The starting design is a 70-residue minibinder that lays two helices against a universal stress protein from Pseudomonadota. Every statement about binding here, structures and outcomes alike, comes from computational prediction rather than measurement.

Target sequence: MYKKILVAVDISEADVTQLALDAAVALAKVAQDAQLRLINVQPLVPVAFIDYIPPNFDEEMREATEKDLAGLRGKISYPAERVSSIVRFGAVYPEVLAEAEEWDADLIVVGSHRPTMATYLLGSNAKTIVRHAKCSVLVVRK

Starting binder: HIRFKGGMTAEEIRAPVSPTAARLIAQILQDQAEAENPDDEDVVERSELKIDYILRFVNGFFGYLRRKEQ

Predicted structure:
Amino acid sequence: MYKKILVAVDISEADVTQLALDAAVALAKVAQDAQLRLINVQPLVPVAFIDYIPPNFDEEMREATEKDLAGLRGKISYPAERVSSIVRFGAVYPEVLAEAEEWDADLIVVGSHRPTMATYLLGSNAKTIVRHAKCSVLVVRK
Amino acid sequence: HIRFKGGMTAEEIRAPVSPTAARLIAQILQDQAEAENPDDEDVVERSELKIDYILRFVNGFFGYLRRKEQ
Repeated sequence: MYKKILVAVDISEADVTQLALDAAVALAKVAQDAQLRLINVQPLVPVAFIDYIPPNFDEEMREATEKDLAGLRGKISYPAERVSSIVRFGAVYPEVLAEAEEWDADLIVVGSHRPTMATYLLGSNAKTIVRHAKCSVLVVRK
Repeated sequence: HIRFKGGMTAEEIRAPVSPTAARLIAQILQDQAEAENPDDEDVVERSELKIDYILRFVNGFFGYLRRKEQ
């Protein structure tokens, strides 16, 4: 049974995010005291774009992302005191792996990802998380 | 009209981002093609992760611009 479930959410992918959350809640209900944590990873501004980007972009993205995560948490059918969320900055797989280790997650739930990029980009973060995670990983597919 | 750094509109900021992303993606794919073993799973994976990072940034930035325009 899983007691600490880390769910990687992509706010721009509502369908896959909902599937990942539904699976995580179903698994959490199997254990009596399971904890859920939602993680969203925001990229840092790449050097090539620095001159185009407004100076307070990172802070506004953090605020918008935290608001979106709070909205997702409000829709979860699971006790609110057992649900938390975090925004990290960087690349998806390293930040998800770091959070899983720091929080001592025993399951990571990730989406399979963008349908339009199926040949090259689909699943690369998920594949890398599966390869390097020290805990179980569930990959959710649409 | 929403104005950003230097008095620019959202359209004036958005216009150079897509060509810049396209150039970066093209360079990543060219670097992969020039690798010693371009079909090696680790080489392909590194290129895919780099491209994913750029696309996530561009999507996030365009989402930010749309919110500011509302």

Binder helix 1 rests on target Ala48, Phe49 and Tyr52. Helix 2 runs along a longer stretch, with its acidic start near target Lys127 and Arg131, its middle against Tyr93 and Asn125, and its aromatic end on a greasy patch around Ile53 and Phe57. Each step modifies the best design so far, the parent sequence.

The first step is I2V+T20I+N37D, and predicted affinity is higher. Binder Thr20 in helix 1 packs on target Phe49 and hydrogen-bonds to Tyr52, whereas Ile20 packs on both rings, a natural setting for a branched hydrocarbon. Loop positions 2 and 37 make no lasting contact before or after. Elsewhere, binder Lys5 gains target Asp51, while helix 2 loses some packing on target Tyr120 and Leu121. This step cannot divide the credit, and all three swaps enter the parent sequence.

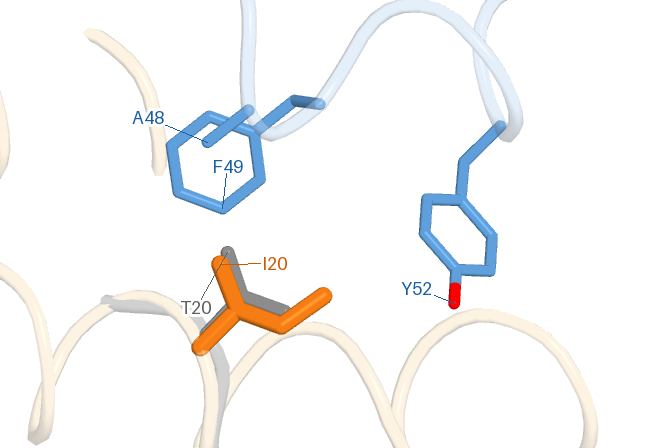
T20I beside target Ala48, Phe49 and Tyr52, with the old side chain gray, the new one orange and target residues blue. The close-ups each come from a single predicted structure, whose polar contacts are dashed; the text goes by what most predictions agree on, which may be fewer bonds.

With F61H, the design is far less likely to bind, by the model. Binder Phe61, in helix 2, sits against target Tyr52, Ile53, Pro54 and Phe57. The histidine variant cannot be placed reliably, so its contacts are unknown. Presumably a smaller, polar ring is a poor substitute on such a hydrophobic surface. Phe61 stays.

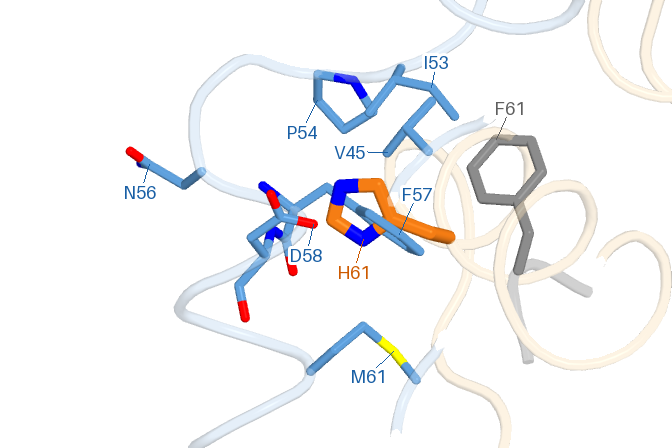
F61H laid onto the earlier design's pose, near target Ile53, Pro54, Phe57 and Met61.

V2K is predicted to be harmful. Neither valine nor lysine at this binder loop position holds on to the target, although binder Val17 loses its packing on target Tyr52. Any effect is probably indirect, and Val2 is kept.

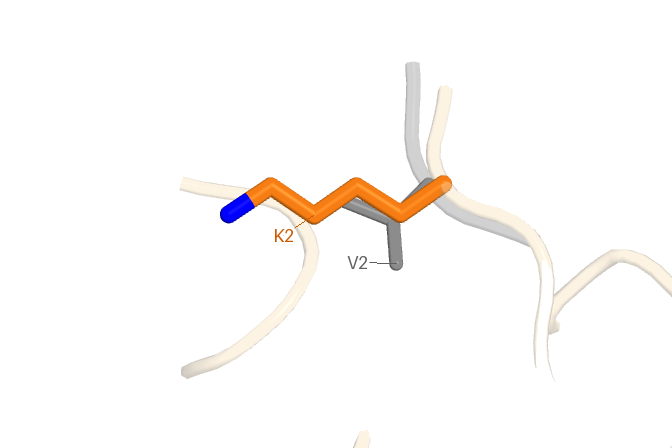
V2K, with no target residue close enough to draw.

D37N restores the original loop residue, and predicted affinity is lower. Neither side chain has a persistent target contact, so the contacts do not explain the result. The reversal does suggest that Asp37 contributes to the first step's gain, and it remains.

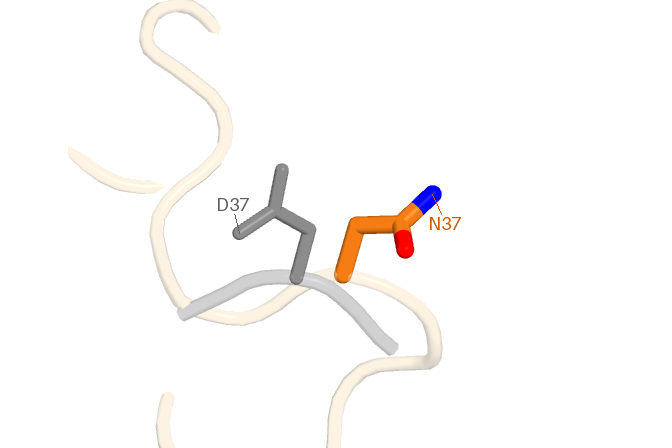
D37N, with no target residue within drawing range.

For D42G, predicted affinity is lower. Binder Asp42, near the start of helix 2, forms a salt bridge with target Arg131, which glycine cannot replace. Binder Lys5 and Val17 also lose packing on target Asp51 and Tyr52. The missing charge pair is a plausible cause, as is glycine's tendency to loosen helices. Asp42 is retained.

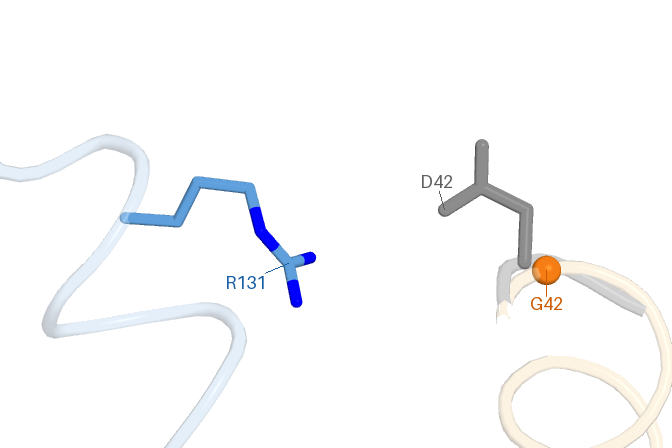
D42G beside target Arg131.

V2I+D31E+S47A makes the design less likely to bind, by the model. These binder positions lie in a loop, helix 1 and helix 2 respectively, and none engages the target in either form. Binder Lys5 loses its packing on target Asp51, but nothing ties that to a particular swap. All three are dropped.

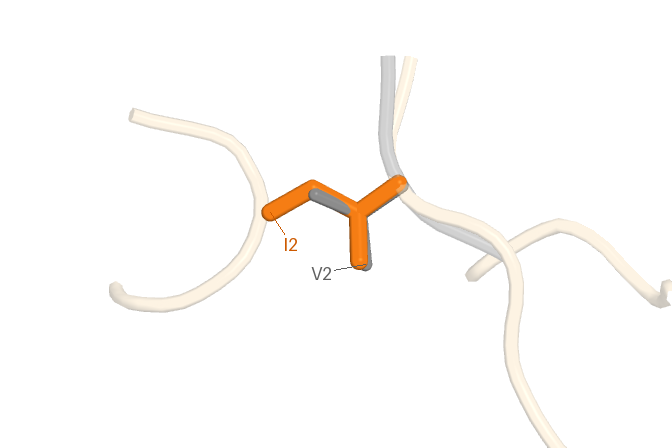
V2I, with no target residue near enough to show.

K5D is predicted to be harmful. Binder Lys5 reaches from its loop to hydrogen-bond with the backbone of target Ile50 and pack on Asp51. Aspartate instead touches target Pro55, and binder Val17 comes off target Tyr52. A short acid cannot donate that hydrogen bond and may be repelled by the target's aspartate, so Lys5 stays.

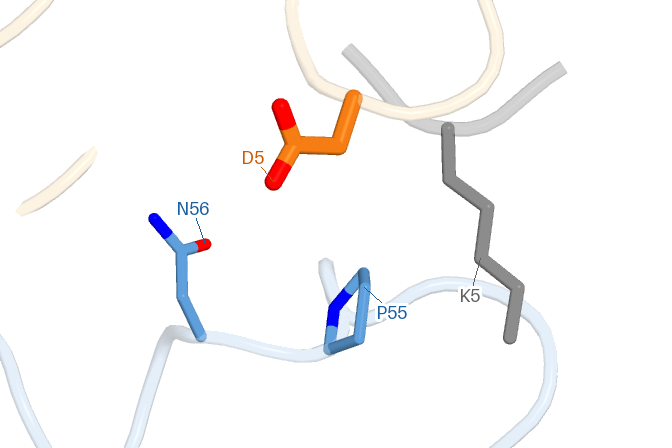
K5D near target Pro55 and Asn56, with the old binder laid onto the new pose.

Next is I13K+V17L+R56Y, for which predicted affinity is lower. In binder helix 1, Lys13 loses the packing Ile13 has on target Tyr52, while Leu17 keeps valine's contacts with Phe49 and Tyr52. In helix 2, Tyr56 gives up arginine's salt bridge to target Asp10, keeps Val92, and adds Pro43 and a hydrogen bond to the Val41 backbone. The lost packing or the lost charge pair could outweigh the additions, but the swaps are not separated, and none is kept.

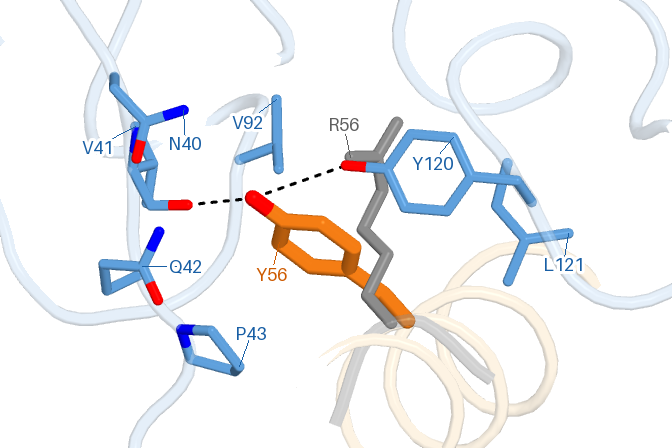
R56Y among target Val41, Pro43, Val92 and Leu121.

E45Y leaves the design less likely to bind, by the model. Binder Glu45 in helix 2 hydrogen-bonds to target Thr128 and pairs with Arg131. Tyrosine still hydrogen-bonds to Thr128 and packs on it and Lys127, but the salt bridge is gone. Charge seems to matter more than added packing beside this arginine, and Glu45 remains.

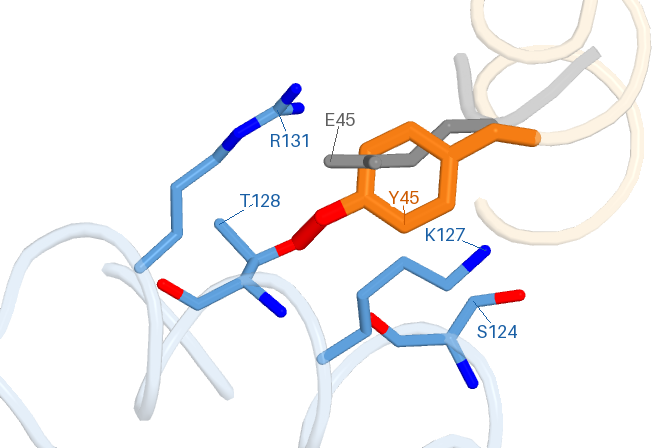
E45Y beside target Lys127, Thr128 and Arg131.

P16A is predicted to be helpful. Proline and alanine both pack on target Tyr52 from binder helix 1. The difference appears at binder Lys5, which gains packing on that tyrosine and a hydrogen bond to the target's Ile53 backbone. Alanine restores a backbone NH and favors helices, so it may let this region settle more snugly. Ala16 joins the parent sequence.

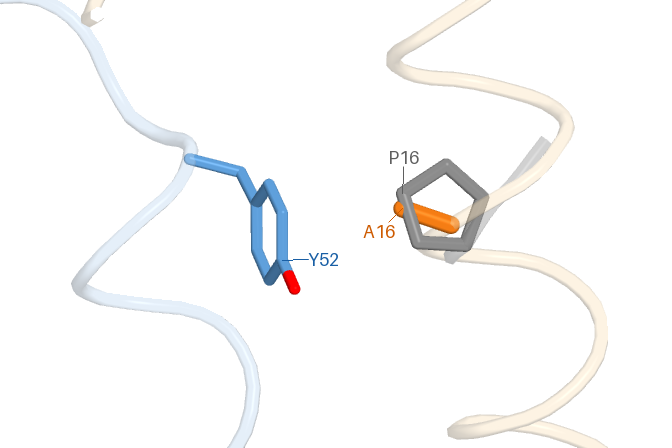
P16A against target Tyr52.

D52E leaves predicted affinity about the same. Either acid in binder helix 2 hydrogen-bonds to target Asn125, so the extra length appears tolerable. Nearby, binder Arg56 trades its salt bridge with target Asp10 for packing on Pro43 and hydrogen bonds to the Val41 and Gly90 backbones. The parent sequence keeps Asp52.

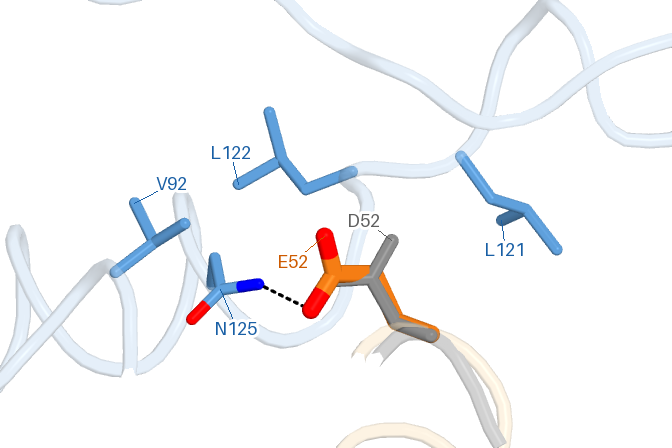
D52E near target Val92, Leu121 and Asn125.

With L49Y, predicted affinity is lower. Binder Leu49 in helix 2 fits against target Tyr93, Ser124 and Asn125. Tyrosine keeps Tyr93 but reaches toward Ala91 and Pro94, and binder Glu45 and Glu48 lose their hydrogen bonds to target Thr128 and Ser124. Binder Glu41 picks up target Arg131, yet the larger ring seems to unsettle the local fit. Leu49 stays.

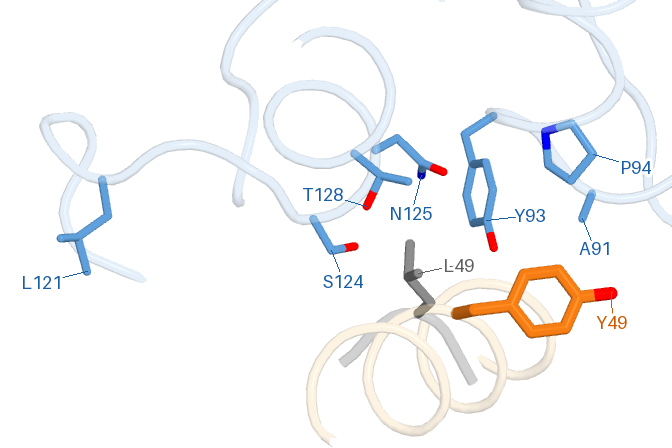
L49Y among target Ala91, Tyr93, Pro94, Ser124 and Asn125.

E48M is predicted to be harmless. Binder Glu48, also in helix 2, packs on target Tyr120 and Leu121 and hydrogen-bonds to Ser124, while methionine only grazes Ser124. Losing those contacts changes little, which suggests they contribute little overall. With no gain, the swap is not adopted.

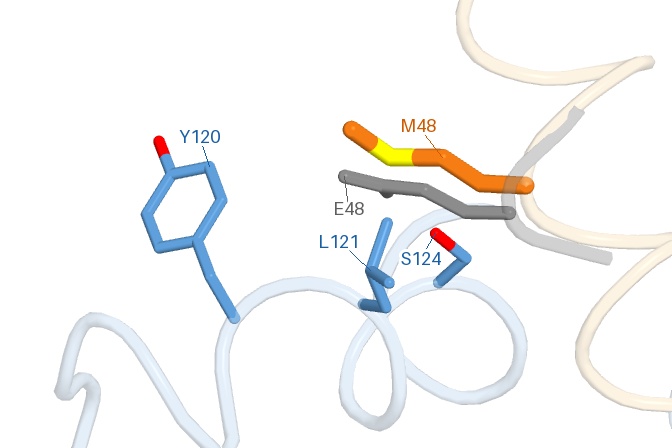
E48M near target Tyr120, Leu121 and Ser124.

L49T+D52I+G60A, all in binder helix 2, makes the design less likely to bind, by the model. Thr49 retains only target Tyr93 from leucine's contacts. Ile52 replaces the hydrogen bond to target Asn125 with packing on Leu121 and Ser124, and position 60 just brushes target Met61 either way. The binder's links from Glu45 and Arg56 also change, losing the hydrogen bond to target Thr128 and the salt bridge to Asp10. Two β-branched residues may suit this helix poorly, but no single swap can be blamed, and the set is discarded.

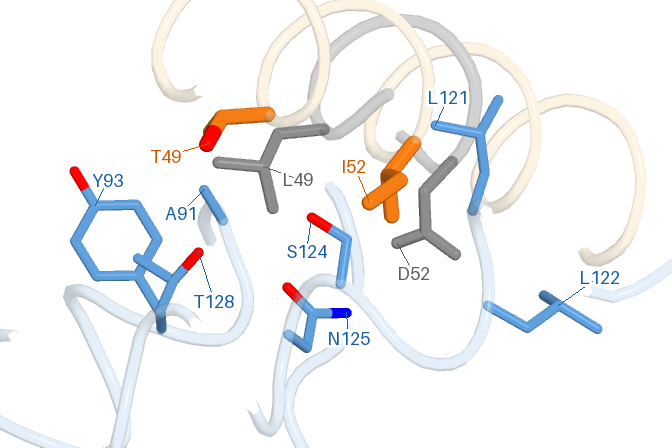
L49T and D52I near target Tyr93, Leu121, Ser124 and Asn125.

For E41K, predicted affinity is essentially unchanged. Binder Glu41, at the start of helix 2, has a salt bridge to target Lys127, and lysine finds no stable partner. That even a charge reversal is tolerated suggests this pair is peripheral. Glu41 is left in place.

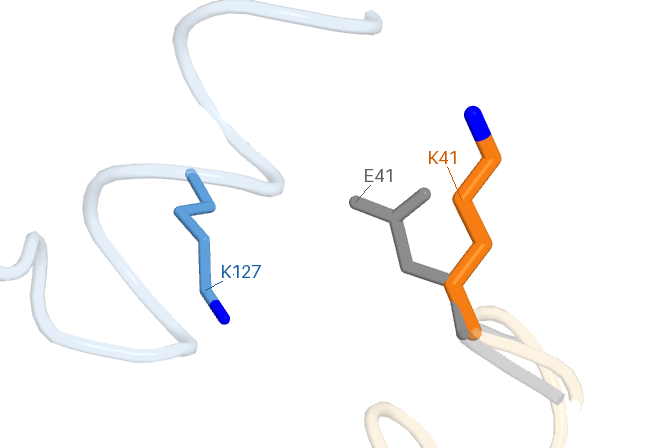
E41K beside target Lys127.

L55M is predicted to be harmless. In the current parent sequence, this helix 2 leucine has no consistent target contact, and methionine makes none either. One hydrophobic side chain apparently serves as well as the other, and Leu55 stays.

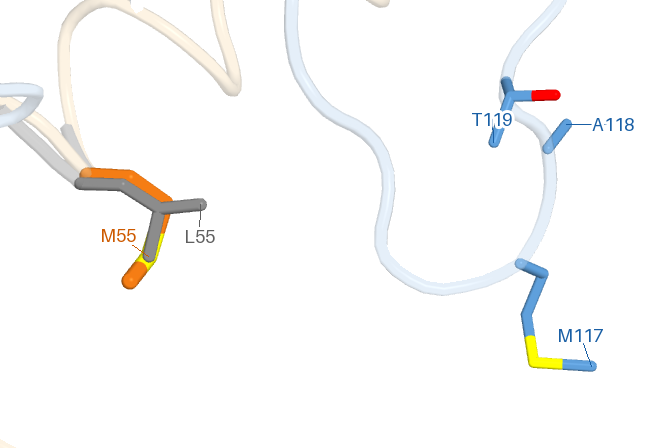
L55M near target Met117, Ala118 and Thr119.

After Y53W, the design is about as likely to bind, by the model. Binder Tyr53 in helix 2 packs on target Pro43, Gly90 and Ala91 and hydrogen-bonds to the Leu44 backbone. Tryptophan keeps that bond but packs on Pro46 instead, while binder Lys5 and Val58 lose contacts with target Ile50 and Phe49. Either aromatic hydrogen-bond donor seems acceptable, and Tyr53 is kept.

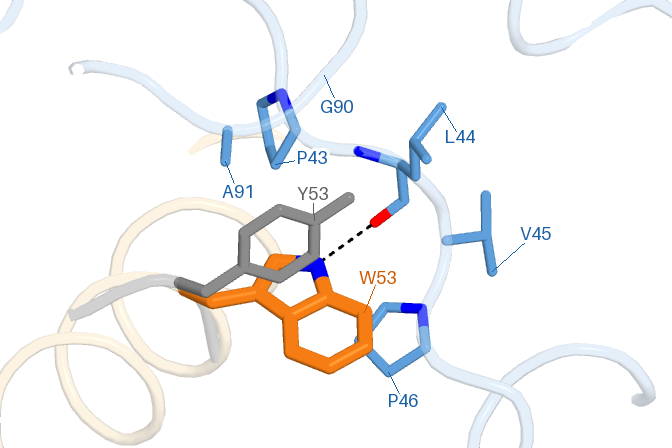
Y53W among target Pro43, Leu44, Pro46, Gly90 and Ala91.

V2K+R46E+D52E is predicted to be neutral. Binder positions 2 and 46, in the loop and helix 2, remain without steady contacts. Glu52 preserves the hydrogen bond to target Asn125, and binder Arg56 adds packing on target Pro43. V2K alone is predicted to hurt an earlier parent sequence, so its effect may depend on context or be offset here. These swaps are not carried forward.

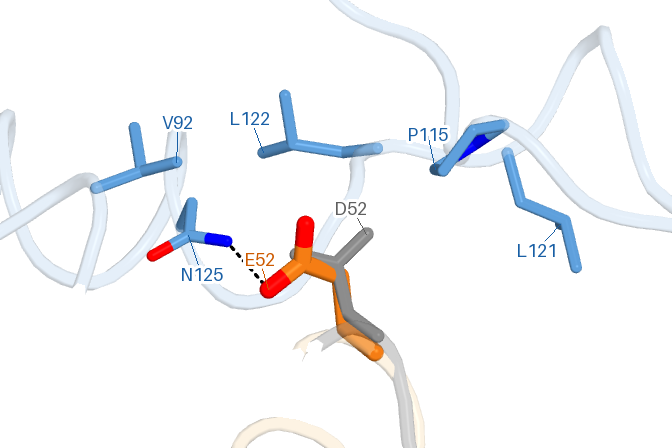
D52E near target Val92, Leu121, Leu122 and Asn125.

The best design overall carries I2V+P16A+T20I+N37D. Its predicted affinity is much higher than the starting design's, and its interface is modelled with confidence.

Final binder: HVRFKGGMTAEEIRAAVSPIAARLIAQILQDQAEAEDPDDEDVVERSELKIDYILRFVNGFFGYLRRKEQ

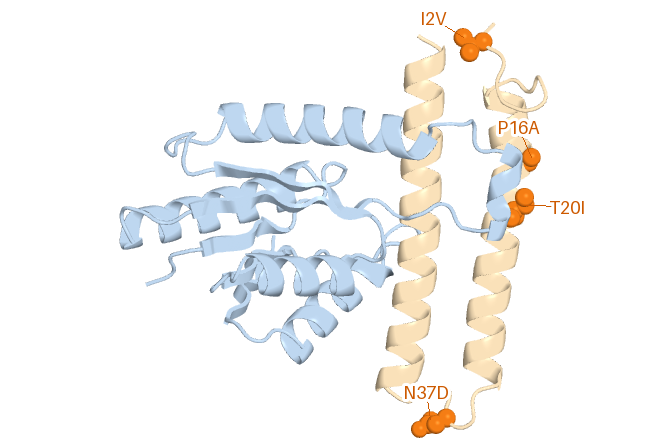
The whole final complex, with the target pale blue, the binder pale orange and side chains that differ from the start as orange spheres.

For this target, the predictions favor hydrophobic cover over its Phe49, Tyr52, Ile53 and Phe57. Binder Ala16, Val17 and Ile20 supply it from helix 1, and Phe57, Phe61 and Tyr64 from helix 2, though among these only Ala16 and Phe61 are tested individually. They also favor binder Lys5 reaching the target backbone at Ile50 and Ile53, acids at binder 42 and 45 facing target Arg131, and leucine at 49 against target Tyr93. Binder 52 takes either acid beside target Asn125, and 53 takes tyrosine or tryptophan donating to the target's Leu44 backbone. Asp37 is preferred despite having no steady contact, while binder 41, 48 and 55 tolerate the swaps tried.

The predictions argue most strongly against histidine at binder 61. They also disfavor proline at 16, aspartate at 5, tyrosine at 49 and removing either acid that pairs with target Arg131.